# Mutating an antibody Fv against a bacterial cytoplasmic protein

The target is a cytoplasmic protein from bacteria, possibly a single domain of it: MINHFEEAHRFSRFNRKSLESDSTCGCFYCIEIYHPEKIDDWADEDENTAICPYCGIDSVIGESSGYPITKEFLKSMHEVWF

The starting Fv, numbered sequentially along each chain: VH: EVQLVQSGAEVKKPGESLRISCKGSGYTFTTYDIEWVRQMPGKGLEWMGDIIPFDGYTTYSPSFQGHVTISADKSISTAYLQWSSLKASDTAMYYCARKKVYAQRTMDYWGQGTLVTVSS VL: DIVMTQTPLSLPVTPGEPASISCKSSQSLKPKRSDNSFLTWYLQKPGQSPQLLIYWASNRASGVPDRFSGSGSGTDFTLKISRVEAEDVGVYYCQNSRRFPYTFGQGTKLEIK

Structure prediction before any mutation:
């Protein structure tokens, strides 16, 4: 059985390119949902992994992941990863 | 109780291969990173890289990229640090540590260390 | 890479006296819109593995005595021990916990004089 809340985390890394084409993303630490244009900080040396602008954690996923960017989904991810 | 238990000390010659291990217990192994830290004799701590055991995603410090391989077998809650060809300069203490994948990025539990001695 | 610079590198102290260790980073460890600075302190006692002391600049890890305190934000950080005890000897390291690679400072060796 696939746990979508575990698997979705794969979309939180090296996501700069995919986020640039998204209109919605969210952080599964602080549960903020926003437009990716708000992202102004990146975690790795190549600046390819988003850092949440509100909490500073690299736990951001965008709609291009194929997962719903909703508070309910992000809260469920929070319970798995935090 | 959370524990990280590392394999025993190794004495090797330059050019030999080596794999050392770090076994985690007392927590959900797959959702914490395993970090590797080098400490050369009489020197400070150096971050080498990490792995997320859930999916095998691995990150290396540029200083160690291409020199070591980090891997994990989540079915036995074990991470590995591996050299295909050791150098005398690889002589050091090697620690593994657990780190939360996302939050504070702090190494809250550490293994006991594995001393690797490489001499000709 | 973010360079972490600790001062002093050697810190002899008299038991019961305060101690202070500085850590400076070459880049900010504070995300633009967050209150948290991603600076971590570890202690390595003689012959032991490192142990976590302080996370996010000022939060004590579980089991760490309250004589240890961390402060600072952005690029300048301080670890203070209000009253040094014999068990506090060892090497103190700060670490960049914000940006890959997660570099350490050089270490500050605390000794009883």
């Amino acid at each position: 059985m696939i746990n979508h809340f575990e698997e979705a985390h794969r979309f939180s890394r090296f996501n700069r390119k995919s986020l640039e084409s998204d209109s919605t993303c969210g952080c599964f630490y602080c549960i903020e949902i926003y437009h990716p244009e708000k992202i102004d900080d990146w975690a790795d040396e190549d600046e390819n992994t988003a850092i949440c602008p509100y909490c500073g954690i690299d736990s951001v996923i965008g709609e291009s992941s194929g997962y719903p960017i909703t508070k309910e989904f992000l809260k469920s991810m929070h319970e798995v990863w935090f | 109780e959370v524990q990280l238990v590392q394999s025993g000390a190794e004495v090797k010659k330059p050019g030999e291969s080596l794999r050392i291990s770090c076994k985690g217990s007392g927590y959900t192994f797959t959702t914490y990173d395993i970090e590797w830290v080098r400490q050369m004799p009489g020197k400070g701590l150096e971050w080498m890289g990490d792995i997320i055991p859930f999916d095998g995603y691995t990150t290396y410090s540029p200083s160690f990229q291409g020199h070591v391989t980090i891997s994990a077998d989540k079915s036995i809650s074990t991470a590995y640090l591996q050299w295909s060809s050791l150098k005398a300069s690889d002589t050091a203490m090697y620690y593994c540590a657990r780190k939360k994948v996302y939050a504070q990025r702090t190494m809250d539990y550490w293994g006991q260390g594995t001393l690797v001695t490489v001499s000709s | 890479d973010i360079v972490m610079t600790q001062t002093p590198l050697s810190l002899p102290v008299t038991p019961g006296e305060p101690a202070s260790i500085s850590c400076k980073s070459s880049q900010s460890l504070k995300p633009k819109r967050s209150d948290n600075s991603f600076l971590t302190w570890y202690l390595q006692k003689p012959g032991q593995s490192p142990q976590l002391l302080i996370y996010w600049a000022s939060n004590r890890a579980s089991g760490v005595p309250d004589r240890f305190s961390g402060s600072g934000s952005g690029t300048d950080f301080t670890l203070k021990i209000s009253r040094v005890e014999a068990e506090d000897v060892g090497v103190y390291y700060c670490q960049n916990s914000r940006r890959f690679p997660y570099t350490f400072g050089q270490g500050t060796k605390l000794e009883i004089k």

All structures here are predicted, and every binding outcome is computed from their interfaces rather than measured.

## Step 1: heavy F54V

Here's what heavy F54V does to this binder: it raises the predicted affinity. The phenylalanine in CDR-H2 lies against target E6, E7, H9 and W81, and valine keeps only E6 and W81. Meanwhile, heavy T31 reaches target E6 and heavy Y102 gains a hydrogen bond to the backbone of target H9, although light F100 leaves target D44. I suspect the smaller side chain lets the heavy loops settle better against this helix. The mutant becomes the current lead.

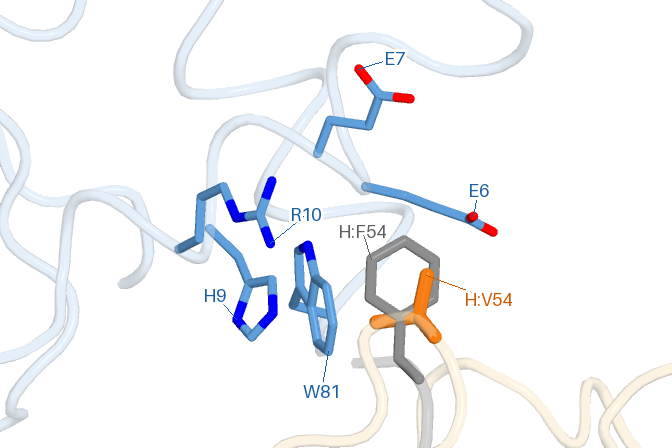
Heavy F54V beside target E6, E7, H9, R10 and W81, with the old side chain gray, the new one orange and target residues blue. Dashes in these pictures mark polar contacts in a single prediction; the text counts only contacts that most of the models share.

## Step 2: heavy Y57D/light R33Y

Heavy Y57D/light R33Y, applied to the current lead, yields what is predicted to be a looser binder. In CDR-H2, aspartate adds a salt bridge to target R13, which the tyrosine only leaned against. In CDR-L1, the new tyrosine keeps the arginine's contact with target P53 but gives up its salt bridge to D40, which light K32 picks up. Heavy T31 and V54 also lose target E6. The new charge pairs evidently don't cover the cost, though I can't assign it to either mutation. Both are dropped.

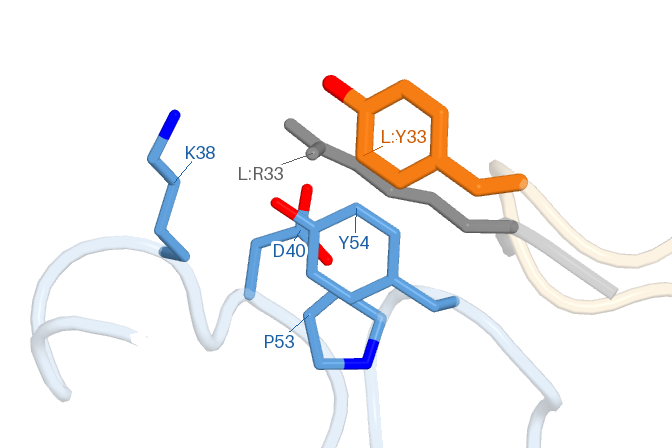
Light R33Y with target K38, D40, P53 and Y54.

## Step 3: heavy T28R/light R99D

Here's my read on heavy T28R/light R99D: probably a gain in predicted affinity. Heavy T28, in CDR-H1, has no steady partner, whereas arginine reaches far enough to form a salt bridge with target E6 and touch V80. In CDR-L3, light position 99 trades hydrogen bonds to the backbone of target W42 and A43 for one to the backbone of D44.

The arginine is easier to rationalize, since the aspartate brings negative charge to an already acidic loop, but neither is tested alone. Both go into the current lead.

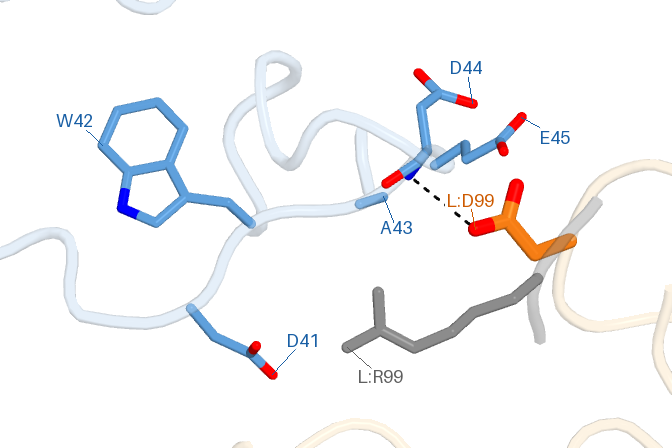
Light R99D with target D41, W42, A43, D44 and E45.

## Step 4: heavy D55A/light K32D

If heavy D55A/light K32D is tested, the prediction is that it comes out far behind the current lead. Heavy D55, in CDR-H2, hydrogen-bonds to target H9 and pairs with R13, and alanine can do neither. Light K32, in CDR-L1, rests against target D40 and D41, with its backbone hydrogen-bonded to D41. Aspartate there makes no lasting contact, plausibly because those carboxylates repel it. Either loss could account for the drop, and neither mutation is kept.

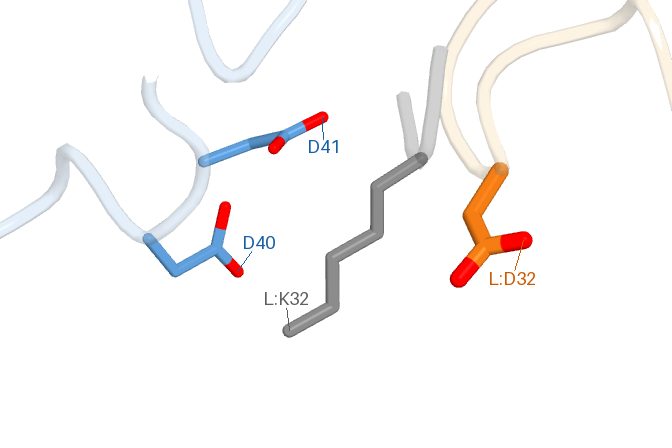
Light K32D with target D40 and D41.

## Step 5: heavy R105L

Relative to the current lead, heavy R105L makes the modelled interaction weaker. This CDR-H3 arginine forms a salt bridge with target D58, and leucine, shorter and uncharged, finds nothing to hold. A new contact between light F100 and target E45 does not make up for it. The likely lesson is that D58 needs a positive partner, so the arginine stays.

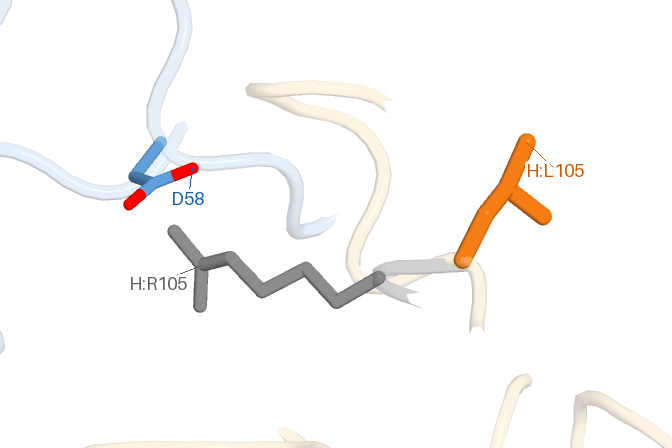
Heavy R105L with target D58.

## Step 6: heavy V101L

The interface after heavy V101L is predicted to be much less stable. Valine in CDR-H3 touches target W81, and leucine keeps that while adding H9. Heavy I52 and K100 also gain contacts, with target R13 and F82 respectively, so the contacts don't explain the loss. Perhaps the loop needs a compact, beta-branched residue to hold its shape, but that is a guess. Valine is retained.

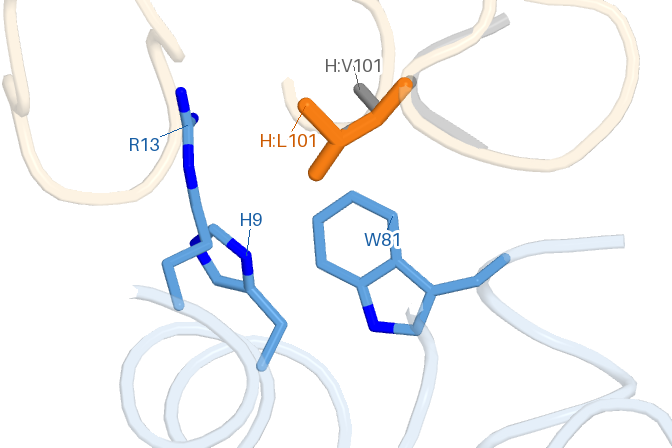
Heavy V101L with target H9, R13 and W81.

## Step 7: light P31V/R33Y

Light P31V/R33Y lowers the predicted affinity sharply. In CDR-L1, the proline only grazes target D41 and G56, while valine sits against I51. Tyrosine at light 33 stays on target P53 and replaces the salt bridge to D40 with a hydrogen bond and packing; light K32 again takes over the charge pairing.

Little seems lost for so large a drop, and removing the proline may loosen the loop. R33Y has now appeared in two losing pairs, which is suggestive but doesn't isolate it. The current lead stands.

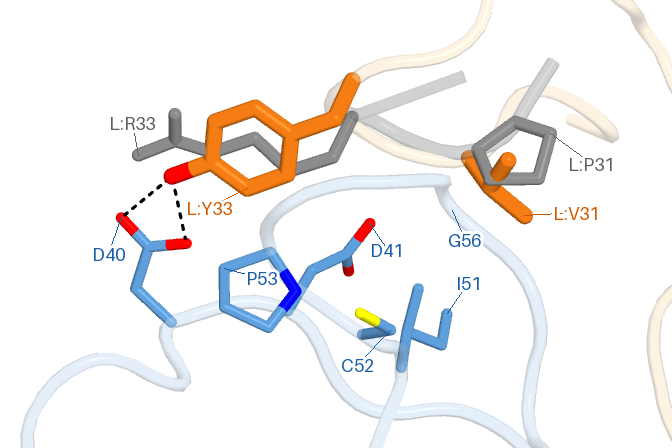
Light P31V/R33Y with target D40, D41, I51, C52, P53 and G56.

## Step 8: heavy A103L

Heavy A103L yields a binder predicted to be about equivalent to the current lead. Alanine in CDR-H3 already touches target I57 and F82, and leucine extends that to Y29. Light F100 picks up target F14, while light D1 comes close to the like-charged target E45. This hydrophobic patch apparently has room for a larger side chain without rewarding it, and the mutation is not carried forward.

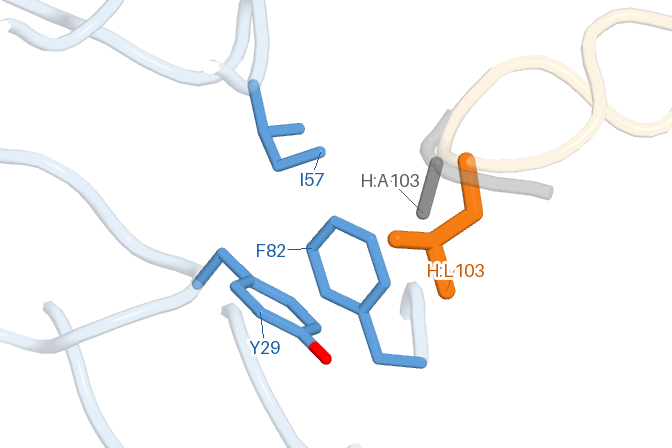
Heavy A103L with target Y29, I57 and F82.

## Step 9: heavy Y102T

My read on heavy Y102T is a probable loss in computed affinity. This CDR-H3 tyrosine is closely surrounded: it lies against target F28, D58, S59, W81 and F82, and hydrogen-bonds to S12 and to both the side chain and backbone of H9. Threonine keeps only F28, and heavy T30 and V54 lose target E6 as well. Threonine has a hydroxyl too, but presumably lacks the reach to place it and the bulk to fill the site. Tyrosine stays.

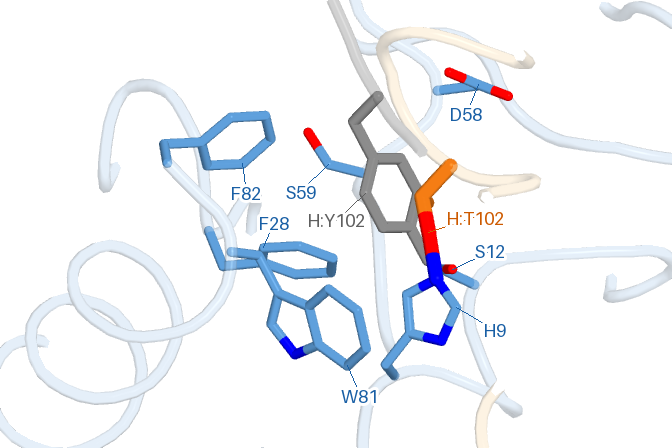
Heavy Y102T with target H9, S12, F28, D58, S59, W81 and F82.

## Step 10: heavy I52L

Put to the test, heavy I52L is expected to come out level with the current lead. Isoleucine in CDR-H2 rests on target H9, and leucine does the same while also reaching W81. Nothing else shifts. The two are equal in size and similarly hydrophobic, and the site seems indifferent to where the branch falls. The current lead keeps isoleucine.

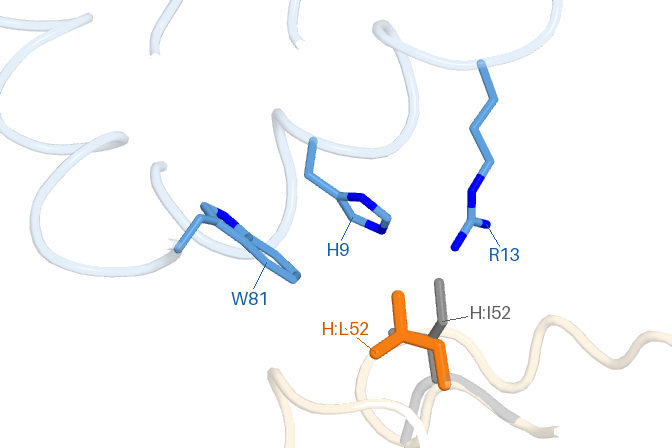
Heavy I52L with target H9, R13 and W81.

## Step 11: light F38W

Relative to the current lead, light F38W makes the predicted interaction stronger. Phenylalanine in CDR-L1 contacts target I57, whereas tryptophan lies against I51 and D58. Elsewhere, light R33 gains a hydrogen bond to the backbone of target P53, light F100 meets target F14, and heavy I52 meets target R13. I infer that the broader ring fits this surface better and helps seat the other loops. The mutation joins the current lead.

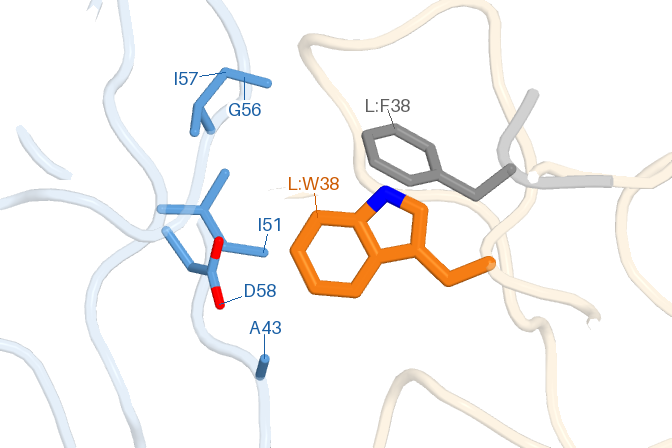
Light F38W with target A43, I51, G56, I57 and D58.

## Step 12: heavy T30L

The modelled interface after heavy T30L is plausibly as stable as before. Threonine in CDR-H1 hydrogen-bonds to target E6, and leucine exchanges that for packing against E6 and I2. Heavy V54 and K74 also reach target I2, and heavy R28 bonds to the backbone of target M1, while heavy I52 loses target R13. The gains at the target's N-terminus seem only to balance the losses, so threonine remains.

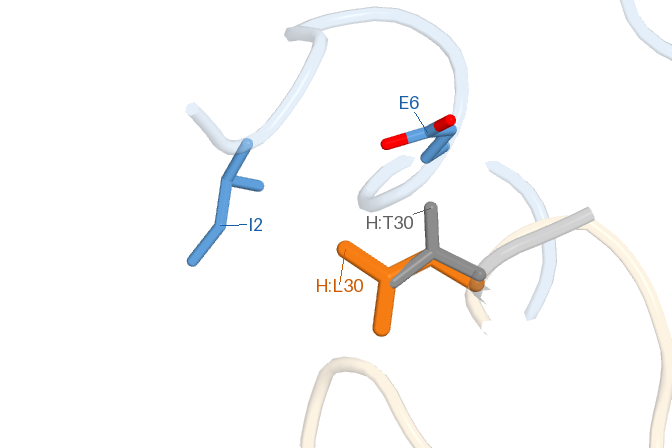
Heavy T30L with target I2 and E6.

## Step 13: heavy D55E

Here's what heavy D55E does: it greatly lowers the predicted affinity. In the current lead, heavy D55 now pairs with target R10, while heavy D33 bonds to target H9 and joins heavy D50 in pairing with target R13. Glutamate still touches R10 but loses the salt bridge. The D33 bond to H9 and the D50 bridge to R13 go too.

The charge is unchanged, so geometry is the likely cause: one extra methylene appears to upset the whole polar network. Aspartate stays.

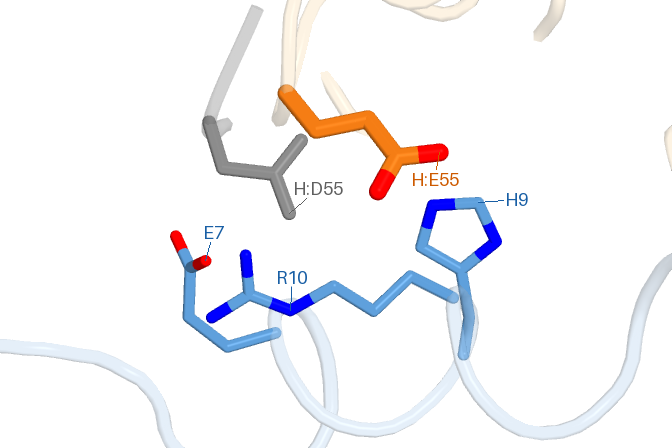
Heavy D55E with target E7, H9 and R10.

## Step 14: heavy Y57I/Y102F

Heavy Y57I/Y102F, applied to the current lead, yields a looser binder in the prediction. Heavy Y57 lies along target R10 and R13, whereas isoleucine only brushes R10. Phenylalanine at heavy 102 preserves the ring's packing but, without the hydroxyl, loses the hydrogen bonds to target H9 and S12. Heavy K99 also ends up near target R13, a like-charge pairing. Either mutation could be responsible, and both tyrosines are kept.

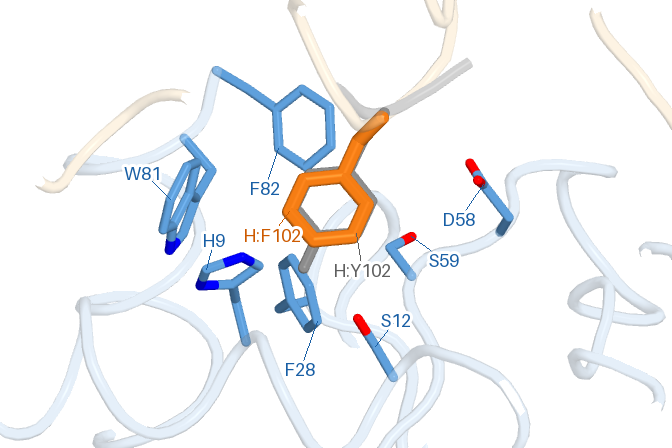
Heavy Y102F with target H9, S12, F28, D58, S59, W81 and F82.

## Step 15: heavy D33W/D55Y

I read heavy D33W/D55Y as a large loss in predicted affinity. Tryptophan in CDR-H1 touches target R13 but forfeits the aspartate's salt bridge to it and hydrogen bond to H9. Tyrosine at heavy 55 contacts target H9 and R10, hydrogen-bonding to the former and to the latter's backbone, but cannot keep the R10 salt bridge. Heavy I52 loses both of those target residues. Bulky rings seem a poor substitute for carboxylates on this basic face, though their separate effects are unknown. The pair is discarded.

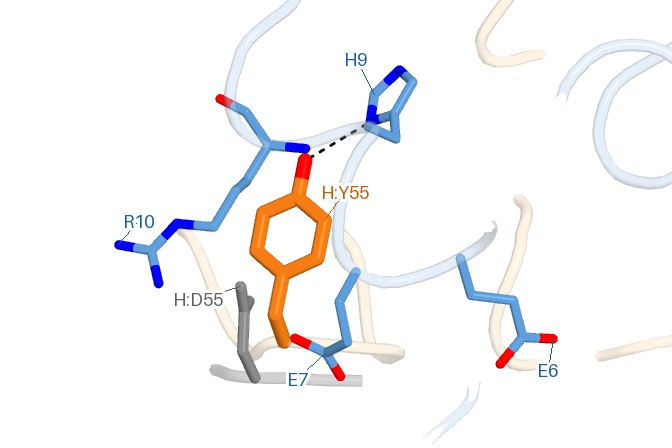
Heavy D55Y with target E6, E7, H9 and R10.

## Step 16: heavy V54F

If heavy V54F is tested, it should come out far behind the current lead in predicted affinity. Valine sits against target E6 and E7, while the restored phenylalanine contacts R10 instead. Heavy Y57 loses target R10 and gains F14, and heavy D33 loses its bond to target H9. The ring probably shifts how the heavy loops meet the helix, which agrees with step 1 in favoring the smaller residue. Valine stays.

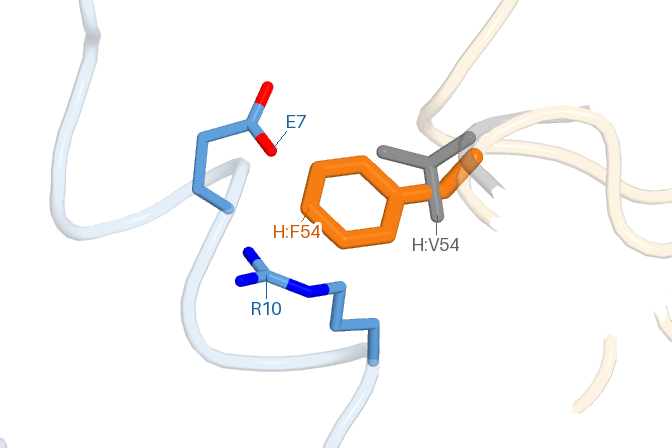
Heavy V54F with target E7 and R10, the old binder overlaid on the new pose.

## The final design and what the target wants

The best design overall comes from step 11 and carries heavy T28R/F54V and light F38W/R99D. It is predicted to bind far better than the starting Fv, with a confidently modelled interface.

Its sequence: VH: EVQLVQSGAEVKKPGESLRISCKGSGYRFTTYDIEWVRQMPGKGLEWMGDIIPVDGYTTYSPSFQGHVTISADKSISTAYLQWSSLKASDTAMYYCARKKVYAQRTMDYWGQGTLVTVSS VL: DIVMTQTPLSLPVTPGEPASISCKSSQSLKPKRSDNSWLTWYLQKPGQSPQLLIYWASNRASGVPDRFSGSGSGTDFTLKISRVEAEDVGVYYCQNSRDFPYTFGQGTKLEIK

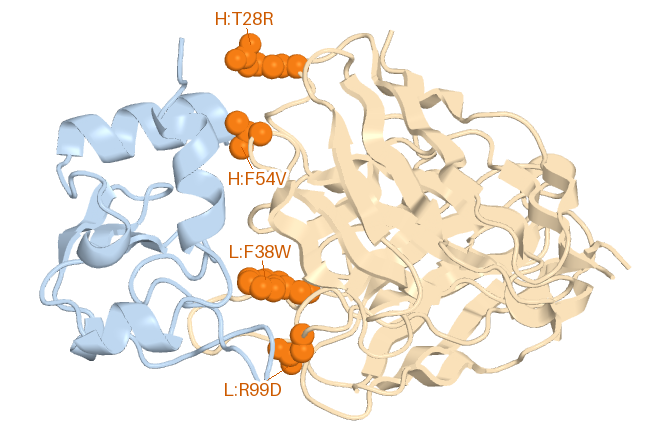
The whole final complex, with the target pale blue, the binder pale orange and side chains that differ from the start as orange spheres.

Along the target's N-terminal helix and neighboring R13, the predictions favor short acidic side chains at heavy 33, 50 and 55, facing target H9, R10 and R13. The evidence is clearest at heavy 55, where even glutamate is costly. Beside them, they favor valine at heavy 54 and aliphatic packing at heavy 52. Arginine at heavy 28, paired with target E6, and tyrosine at heavy 57 also look useful, though neither is tested alone.

At the center, they favor tyrosine at heavy 102, its ring against target F28, W81 and F82 and its hydroxyl available to H9 and S12. Next to it belong a compact valine at heavy 101 and an arginine at heavy 105, which pairs with target D44 and D58.

On the light side, they favor tryptophan at light 38, over target I51 and D58. Basic residues at light 32, 33 and 98 meet target D40 and D41, and appear worth keeping along with light P31. Light D99 arrives only as part of a pair and sits near acidic target D44 and E45, so its own value is uncertain.

The predictions argue against extra bulk at heavy 54 or 101, shrinking heavy 102, and breaking the established salt bridges. Leucine at heavy 30, 52 or 103 adds contacts without a predicted gain, so more contact alone is no reason to keep a mutation.